The target is an AcrR family transcriptional regulator from Pseudomonadota.

Target sequence: MTTSTLKKPRAAKARPVEVRAGRPPKELAGEVDARILEAARKLFLQRGFEGASIDEIAEVARSGKRTIYARFRDKRALFTEVVTRDILSRIAEFKADPPVGATIEERLTSVASTLLHWGFDADRIGLMRLAIAEAHRFPDLAANVNRRARALSTELGIHLLRELTQSDELGKLPAFAPEQLPTTARMFLDVIAVPMLLRALFEVDLKALDPEIDAHVARGVAFFVAACRTGWVENPKP

Starting nanobody, numbered sequentially along the chain: QVQLQESGGGLVQPGGSLRLSCAASGTPLSRDNTGWYRQAPGKERELVASIILPTKLFYAESVEGRFTISRDNVKNTLYLQMNSLKPEDTAMYYCRDRISKSWGQGTQVTVSS

Folding the sequences together gives this model.
């Protein structure tokens, strides 16, 4: 939607602009990136990876095509950053809203439930489906997206497990020692989130999975805690 | 977005009872991680009771045995039955749906002799 105020064409982009360079870079750069990434997210979901054009993304973001290319080398890089920012945003929200419960099992249960409900967001599942669908044509795109998602989710898992066990006897088990925590966090996520996420990728109506979450979380948390107490979630020694 | 509205607060004598209600509209109340928080003057908001999963309830130690959380899925309403109320239970009580990140506006409970 363009405004046609001739009179004040003003501002046109002349250059001072500085807005792209020379200004306090963090605030302005972050705002431009956010608009571009949000426009790209919507268009990727609406039109697929191939159908989304940089021209339309620029128009929706109210940005120029050159501005997009100055920040994102190509459409694949842009898609990867859309996925990355989506994951980072959800991690920040998760960290800001502590789990409920007096015991570690209760807190793990609350965390697991929240992970599954937030992970079943239609837009996130849609983006994952797009990355998977392009895997045979753009193997590096799919591999990079997966690698980023695993690294970020592992970091979240480490944060959650460290915080949840900070003042609990479970946290004194070898599975929660600093050098073991990345592996333990990955095992928690693999038991709780990955099976249900895989099912969500095939499900047309994501709400159909809601009734299964309770039992899956209860079994998964109980299994994880038992494994931590018996020691078999620890890293195999090199 | 779920919209949450609390009701049922009021003034009550020590030892009395109140039942708080949280009616949800817009979208259904989440089945998991829904609960009640309270905030006394000058204190931080604290969790009072929660449905972590339909099969797993949480109560703060200070209210266990006296308060009961429940929900009515047909009426889309979360309840907090508060019995044997004490002056230290005086607070603004808030309904929370943690999955949708929604809060209600609160209902005041005052317990005074």
């Amino acid at each position: 939607m363009t405004t046609s105020t001739l009179k004040k064409p003003r501002a046109a982009k002349a250059r001072p602009v500085e807005v792209r360079a020379g200004r306090p870079p963090k605030e302005l750069a972050g705002e431009v990136d956010a608009r571009i990434l949000e426009a790209a997210r919507k268009l990727f979901l609406q039109r697929g990876f191939e159908g989304a054009s940089i021209d339309e993304i620029a128009e929706v973001a109210r940005s120029g095509k050159r501005t997009i290319y100055a920040r994102f080398r190509d459409k694949r890089a842009l898609f990867t950053e859309v996925v990355t920012r989506d994951i980072l945003s959800r991690i920040a929200e998760f960290k800001a809203d502590p789990p409920v419960g007096a015991t570690i099992e209760e807190r793990l249960t609350s965390v697991a439930s929240t992970l599954l409900h937030w992970g079943f967001d239609a837009d996130r599942i849609g983006l994952m489906r797009l990355a998977i669908a392009e895997a045979h044509r753009f193997p590096d795109l799919a591999a990079n997206v997966n690698r980023r998602a695993r690294a970020l989710s592992t970091e979240l898992g480490i944060h959650l497990l460290r915080e949840l066990t900070q003042s609990d006897e479970l946290g004194k088990l070898p599975a929660f020692a600093p050098e073991q925590l990345p592996t333990t966090a990955r095992m928690f996520l693999d038991v709780i989130a990955v099976p249900m996420l895989l099912r969500a990728l095939f499900e047309v109506d994501l709400k159909a999975l809601d009734p299964e979450i309770d039992a899956h979380v209860a079994r998964g948390v109980a299994f994880f805690v038992a494994a931590c107490r018996t020691g078999w979630v620890e890293n195999p020694k090199p | 977005q779920v919209q949450l509205q609390e009701s049922g607060g009021g003034l009550v004598q020590p030892g009395g009872s109140l039942r708080l209600s949280c009616a949800a509209s817009g979208t259904p109340l989440s089945r998991d991680n829904t609960g009640w928080y309270r905030q006394a003057p000058g204190k931080e908001r604290e969790l009072v009771a929660s449905i972590i999963l339909p099969t797993k309830l949480f109560y703060a130690e200070s209210v266990e045995g006296r308060f009961t959380i429940s929900r009515d899925n047909v009426k889309n309403t979360l309840y907090l039955q508060m019995n044997s109320l004490k002056p230290e239970d005086t607070a603004m009580y808030y309904c929370r749906d943690r999955i949708s990140k929604s809060w209600g506006q609160g209902t005041q409970v005052t317990v005074s002799s």

All structures and binding effects here are computed predictions, and experiments might show otherwise.

Round 1 changes the starting nanobody with R31->S and R98->Y, and predicted affinity falls. R31 only grazes the target, but R98, in CDR3, forms a salt bridge with target D97 and hydrogen bonds to the backbone of D97 and P98 and to S110 and T114. Tyrosine lacks the charge and multiple donors of arginine, which is the likelier cause. The variant has no reliable docked position, and the starting design remains the current lead.

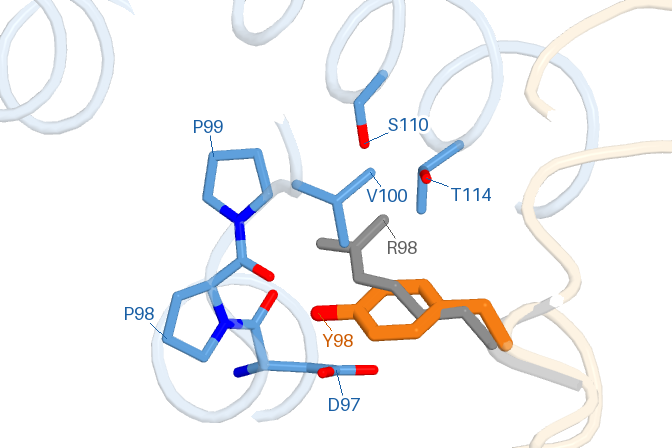
R98->Y overlaid on the earlier pose near target D97, P98 and T114, with the old side chain gray, the new one orange and target residues blue. In every panel, a dashed line is a polar contact in that particular model; the description keeps to bonds found in a majority of the models.

Round 2 combines I52->Y, R98->H and K101->H, which is expected to reduce affinity. In CDR2, I52 fits against target V100, E106, T109 and S110, where tyrosine may be too bulky. Histidine is shorter than arginine or lysine and mostly neutral, so the salt bridges from R98 to target D97 and from K101 to target E93 are both at risk. The new contacts are uncertain, and the changes are dropped.

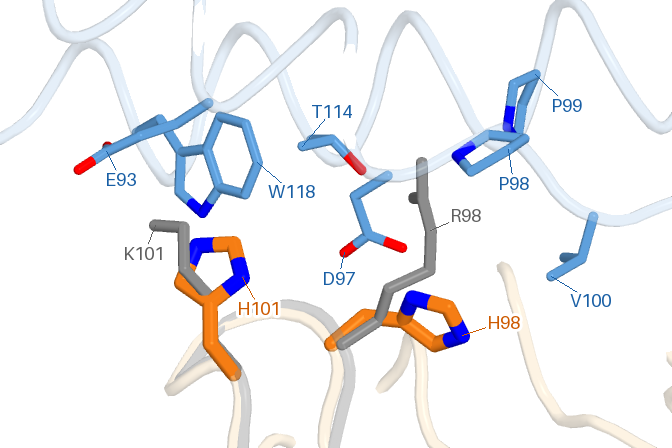
R98->H and K101->H overlaid on the earlier pose, near target E93, D97 and W118.

In round 3, K56->R with L57->T is predicted to be damaging. Both lie in CDR2, where K56 rests against target E106 and T109, and L57 just brushes E106. Arginine keeps the charge and L57 contributes little, so the old contacts offer no clear explanation, and no dependable new ones emerge. The current lead stands.

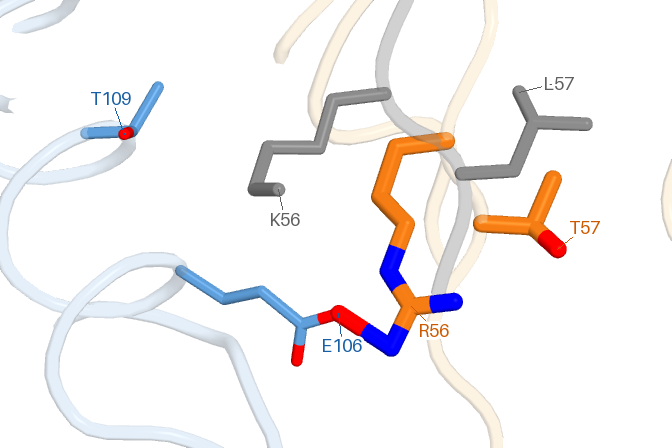
K56->R and L57->T beside target E106 and T109.

Round 4 tries D32->G and R98->N, and predicted affinity drops. D32, in CDR1, hydrogen bonds to target S113 and H117, although it sits close to the like charge of D214. Glycine removes that repulsion but also the bonding side chain, while asparagine at 98 cannot make a salt bridge. The binder finds no settled placement, and neither change is kept.

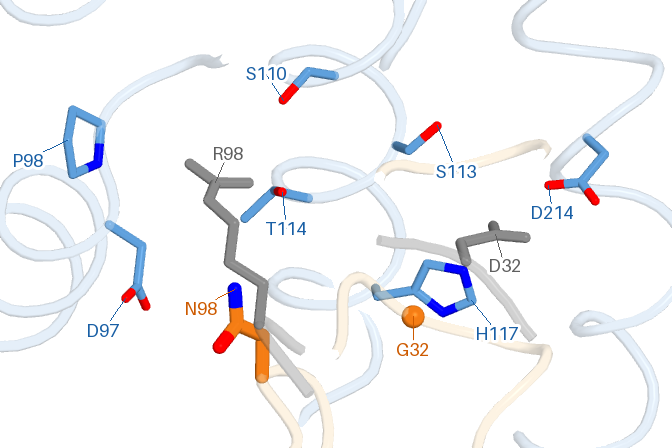
R98->N and D32->G with target D97, S113, H117 and D214.

With L57->F, R98->L and K101->R, round 5 is expected to reduce affinity. Leucine has no polar group to offer R98's partners. Arginine at 101 keeps its charge, but its broad tip may sit differently between target E93 and W118. The modelled complex is too uncertain to check this, and all three are discarded.

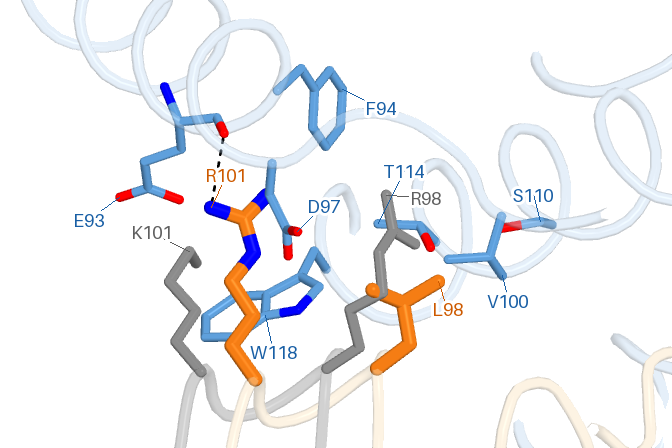
R98->L and K101->R among target E93, D97, T114 and W118.

Round 6 brings N33->V, L53->R and R98->F, and predicted affinity falls. Valine gives up the hydrogen bonds from N33, in CDR1, to target S110 and S113. Arginine puts a long, charged chain where L53, in CDR2, lies against target T109, D214 and V217, and phenylalanine removes the polar network at 98. With no trustworthy pose, the causes cannot be separated, and the current lead is retained.

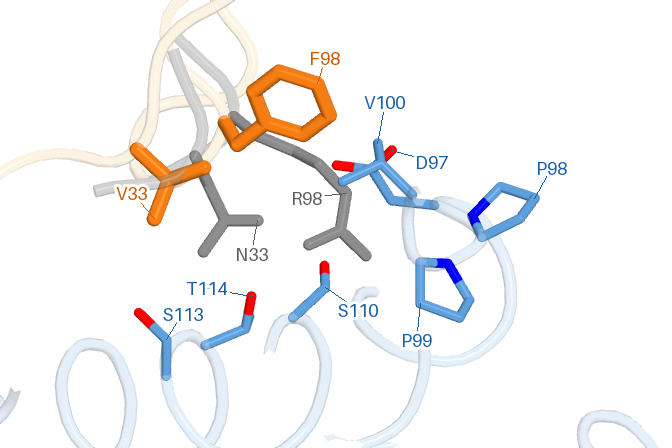
R98->F and N33->V overlaid on the earlier pose, near target D97, S110 and S113.

The round 7 set, D32->I, K56->L and R96->D, is predicted to be damaging. R96, in CDR3, makes a second salt bridge to target D97, so aspartate would turn an attraction into a repulsion. Isoleucine also forfeits the hydrogen bonds of D32. Either could explain why no convincing complex forms, and the set is rejected.

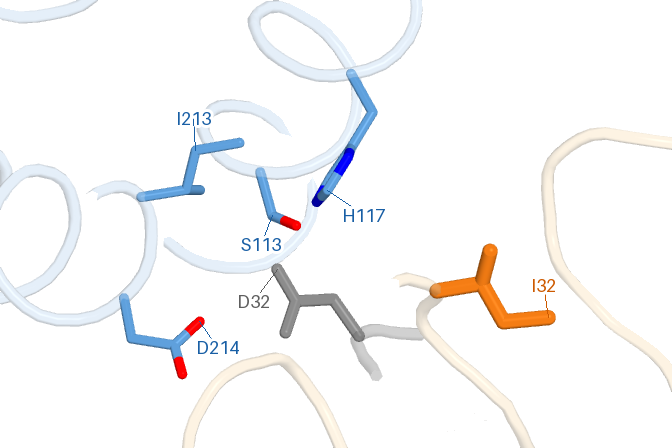
D32->I overlaid on the earlier pose, near target S113, H117 and D214.

Round 8 pairs R31->L with S50->R and is expected to reduce affinity. R31 lies at the fringe of target D210, P211 and D214, an acidic patch that suits arginine better than leucine. S50, in CDR2, scarcely reaches target V100, and a much larger residue might crowd that loop. The variant's placement is unresolved, and the current lead is unchanged.

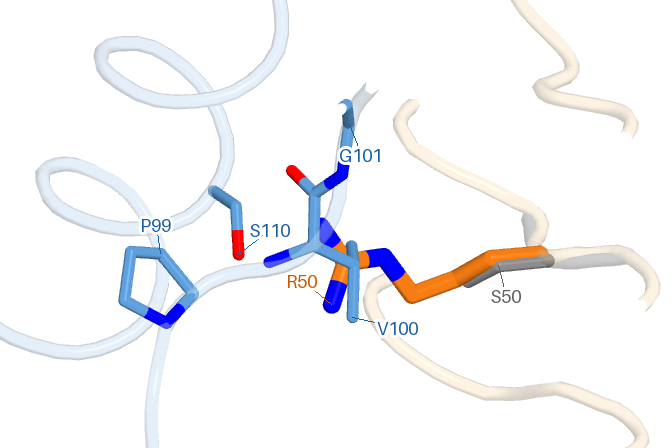
S50->R overlaid on the earlier pose, near target P99, V100 and G101.

For round 9 the changes are D32->A, K56->L and R98->S, and predicted affinity declines. Alanine cannot hydrogen bond to target S113 or H117, and serine is too short to span R98's partners from D97 to T114. No replacement contacts can be assigned with confidence, and nothing is carried forward.

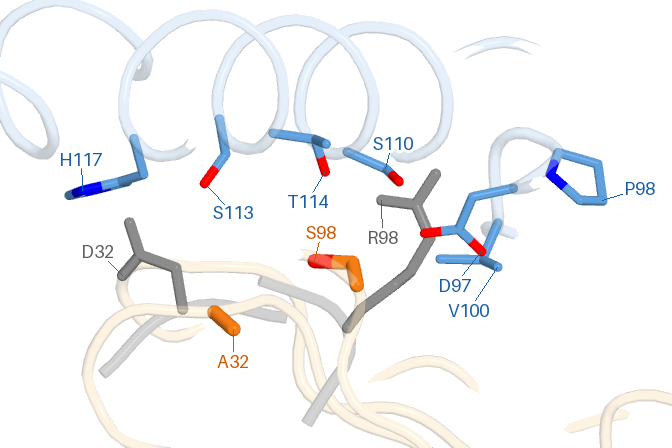
R98->S and D32->A with target D97, S113, T114 and H117.

Round 10 introduces R31->N, D32->N and R98->K, a combination predicted to be damaging. Lysine preserves the charge at 98, but it lacks the flat guanidinium group that lets arginine bond to several partners at once. Charge alone may therefore be insufficient, though the two CDR1 changes and an unreliable pose cloud that reading. The current lead holds.

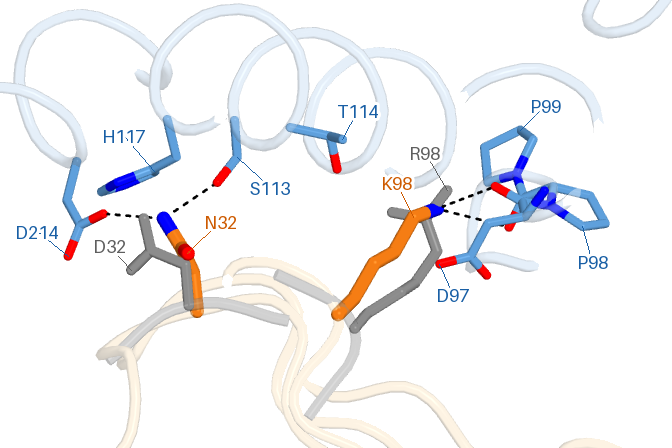
R98->K and D32->N near target D97, P98, S113 and D214.

In round 11, L53->Y and K101->R lower predicted affinity. A tyrosine ring may not fit where leucine meets target T109, D214 and V217. Alternatively, lysine may be the better shape at 101, where it lies along target W118 and pairs with E93. The model gives no firm arrangement to decide between these, and both changes are dropped.

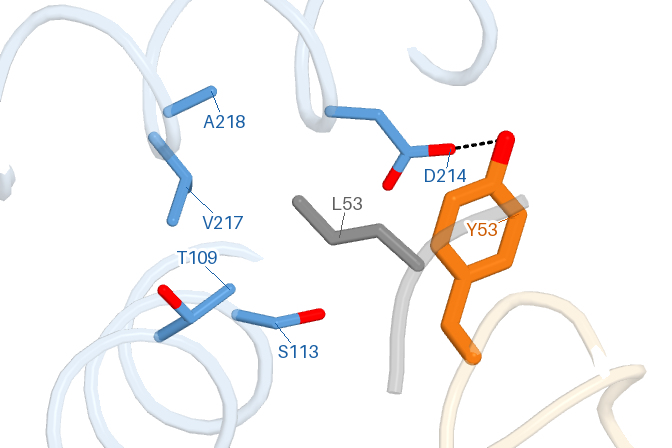
L53->Y beside target T109, D214 and V217.

Round 12 applies D32->G, I52->T and K101->R, which is expected to reduce affinity. Threonine is smaller and more polar than isoleucine and would probably cover target V100 less well. The other two changes have each appeared in sets that fared poorly, so the blame cannot be assigned. The docking is again doubtful, and the starting design is still the current lead.

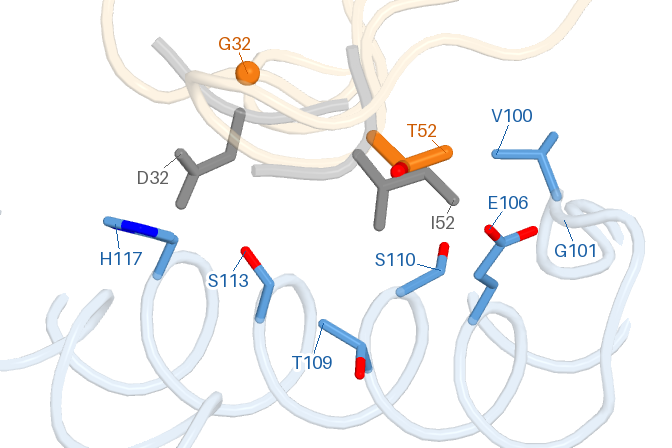
I52->T and D32->G with target V100, E106, S113 and H117.

Round 13 makes D32->N and N33->L, and predicted affinity rises. N32 keeps the hydrogen bond to target S113, loses contact with H117 and gains a hydrogen bond to D214, where aspartate had faced a like charge. L33 trades hydrogen bonds for packing against target V100 and S110. Elsewhere, I52 and R98 lose their contacts with target S110, and L53 leaves V217. Charge relief and added nonpolar contact plausibly outweigh these losses, although neither change is tested alone. D32->N was also in round 10, so it does not guarantee a gain. This variant becomes the current lead.

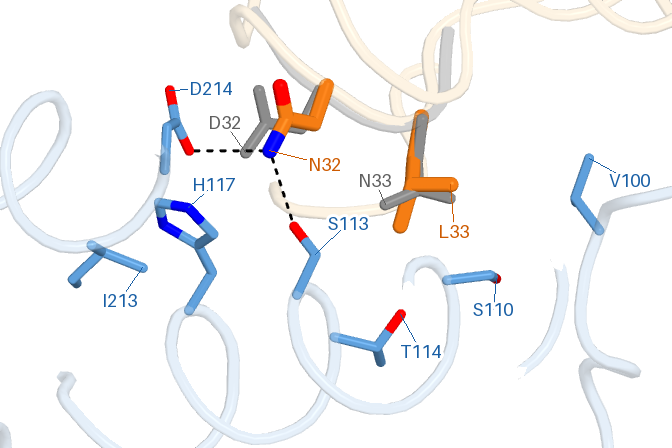
D32->N and N33->L among target V100, S110, S113, H117 and D214.

Round 14 adds I52->L and R98->L, and the pair is predicted to be damaging. In the current lead, I52 meets target E106 and T109, while R98 retains its salt bridge to D97 and its bonds to the backbone of D97 and P98. Leucine cannot supply those polar interactions, and its different branching may also matter at 52. No credible pose results, and the pair is set aside.

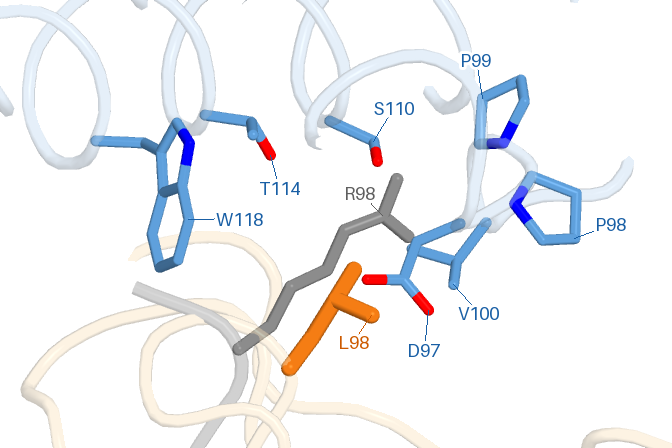
R98->L near target D97, P98, V100 and W118.

With R31->L and L33->I in round 15, predicted affinity falls sharply. R31 now forms a salt bridge with target D214, which leucine would erase. Isoleucine branches closer to the backbone and may not reproduce L33's fit against target V100 and S110. The variant cannot be placed reliably, so these remain inferences, and the round 13 design stays in front.

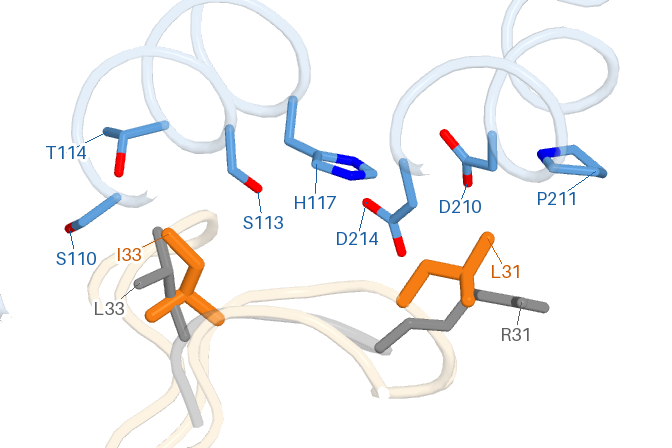
L33->I and R31->L with target S110, S113 and D214.

Round 16 tests L29->F and L53->T, which is expected to enhance affinity. Position 29, in CDR1, has no persistent target contact before or after, and T53 only skims target T109, which leucine had packed against. The contacts do not explain the gain, though an effect on the binder's loop shapes is possible. Both changes enter the current lead.

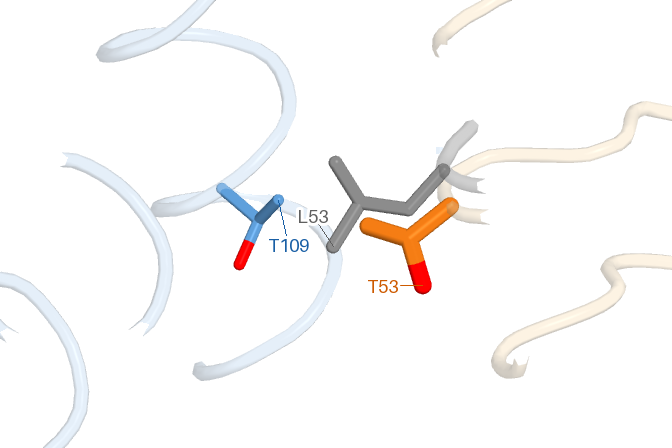
L53->T beside target T109.

Round 17 combines K56->A, F58->Y and S100->G, and predicted affinity rises substantially. K56 had come to touch target E106 and T109 only lightly, whereas A56 sits snugly against E106. Y58, in CDR2, keeps the ring contact with target V100 and G101 but loses A102. Binder position 100, in CDR3, makes no lasting contact as either residue. Nearby, R98 gains packing against target T114 and W118 while losing its bond to the D97 backbone. Glycine may let CDR3 settle differently, and alanine may allow CDR2 a closer approach, but the credit belongs to the set. All three are kept.

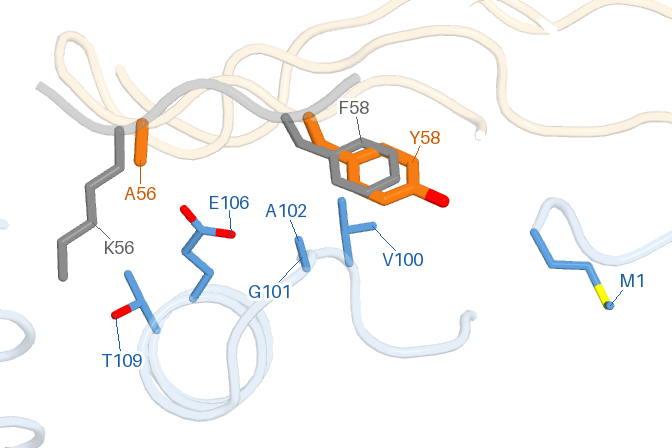
F58->Y and K56->A with target V100, G101, A102 and E106.

The round 17 design is the best overall, with a confidently modelled interface and a predicted affinity far above that of the start. It carries L29->F, D32->N, N33->L, L53->T, K56->A, F58->Y and S100->G.

Final sequence: QVQLQESGGGLVQPGGSLRLSCAASGTPFSRNLTGWYRQAPGKERELVASIITPTALYYAESVEGRFTISRDNVKNTLYLQMNSLKPEDTAMYYCRDRIGKSWGQGTQVTVSS

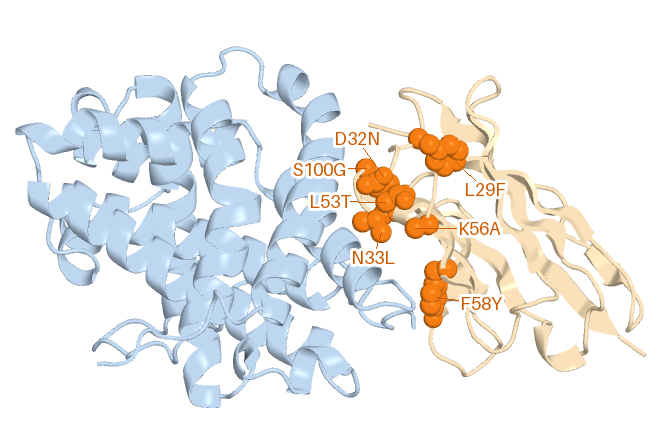
The final complex, with the target pale blue, the binder pale orange and side chains that differ from the start shown as orange spheres.

For this target, the predictions favor a positively charged CDR3. Binder R96 and R98 pair with target D97, K101 pairs with E93, and R98, I99 and K101 pack around the helical residues T114, H117 and W118. Every variant that replaces R96, R98 or K101 is predicted to bind less well, even with the charge preserved, although each also carries other changes.

The target's loop at V100 and G101 is best met by nonpolar and aromatic side chains, supplied by framework L47 and by I52 and Y58. Small residues at binder positions 53 and 56 accompany predicted gains, while bulky replacements at 50, 52 and 53 appear only in losing sets. In CDR1, the predictions favor arginine at 31 against target D214, a neutral hydrogen-bonding asparagine at 32 for S113, and leucine at 33 against S110. They argue against acidic side chains facing target D97 or D214, and against giving up the arginine at binder position 98.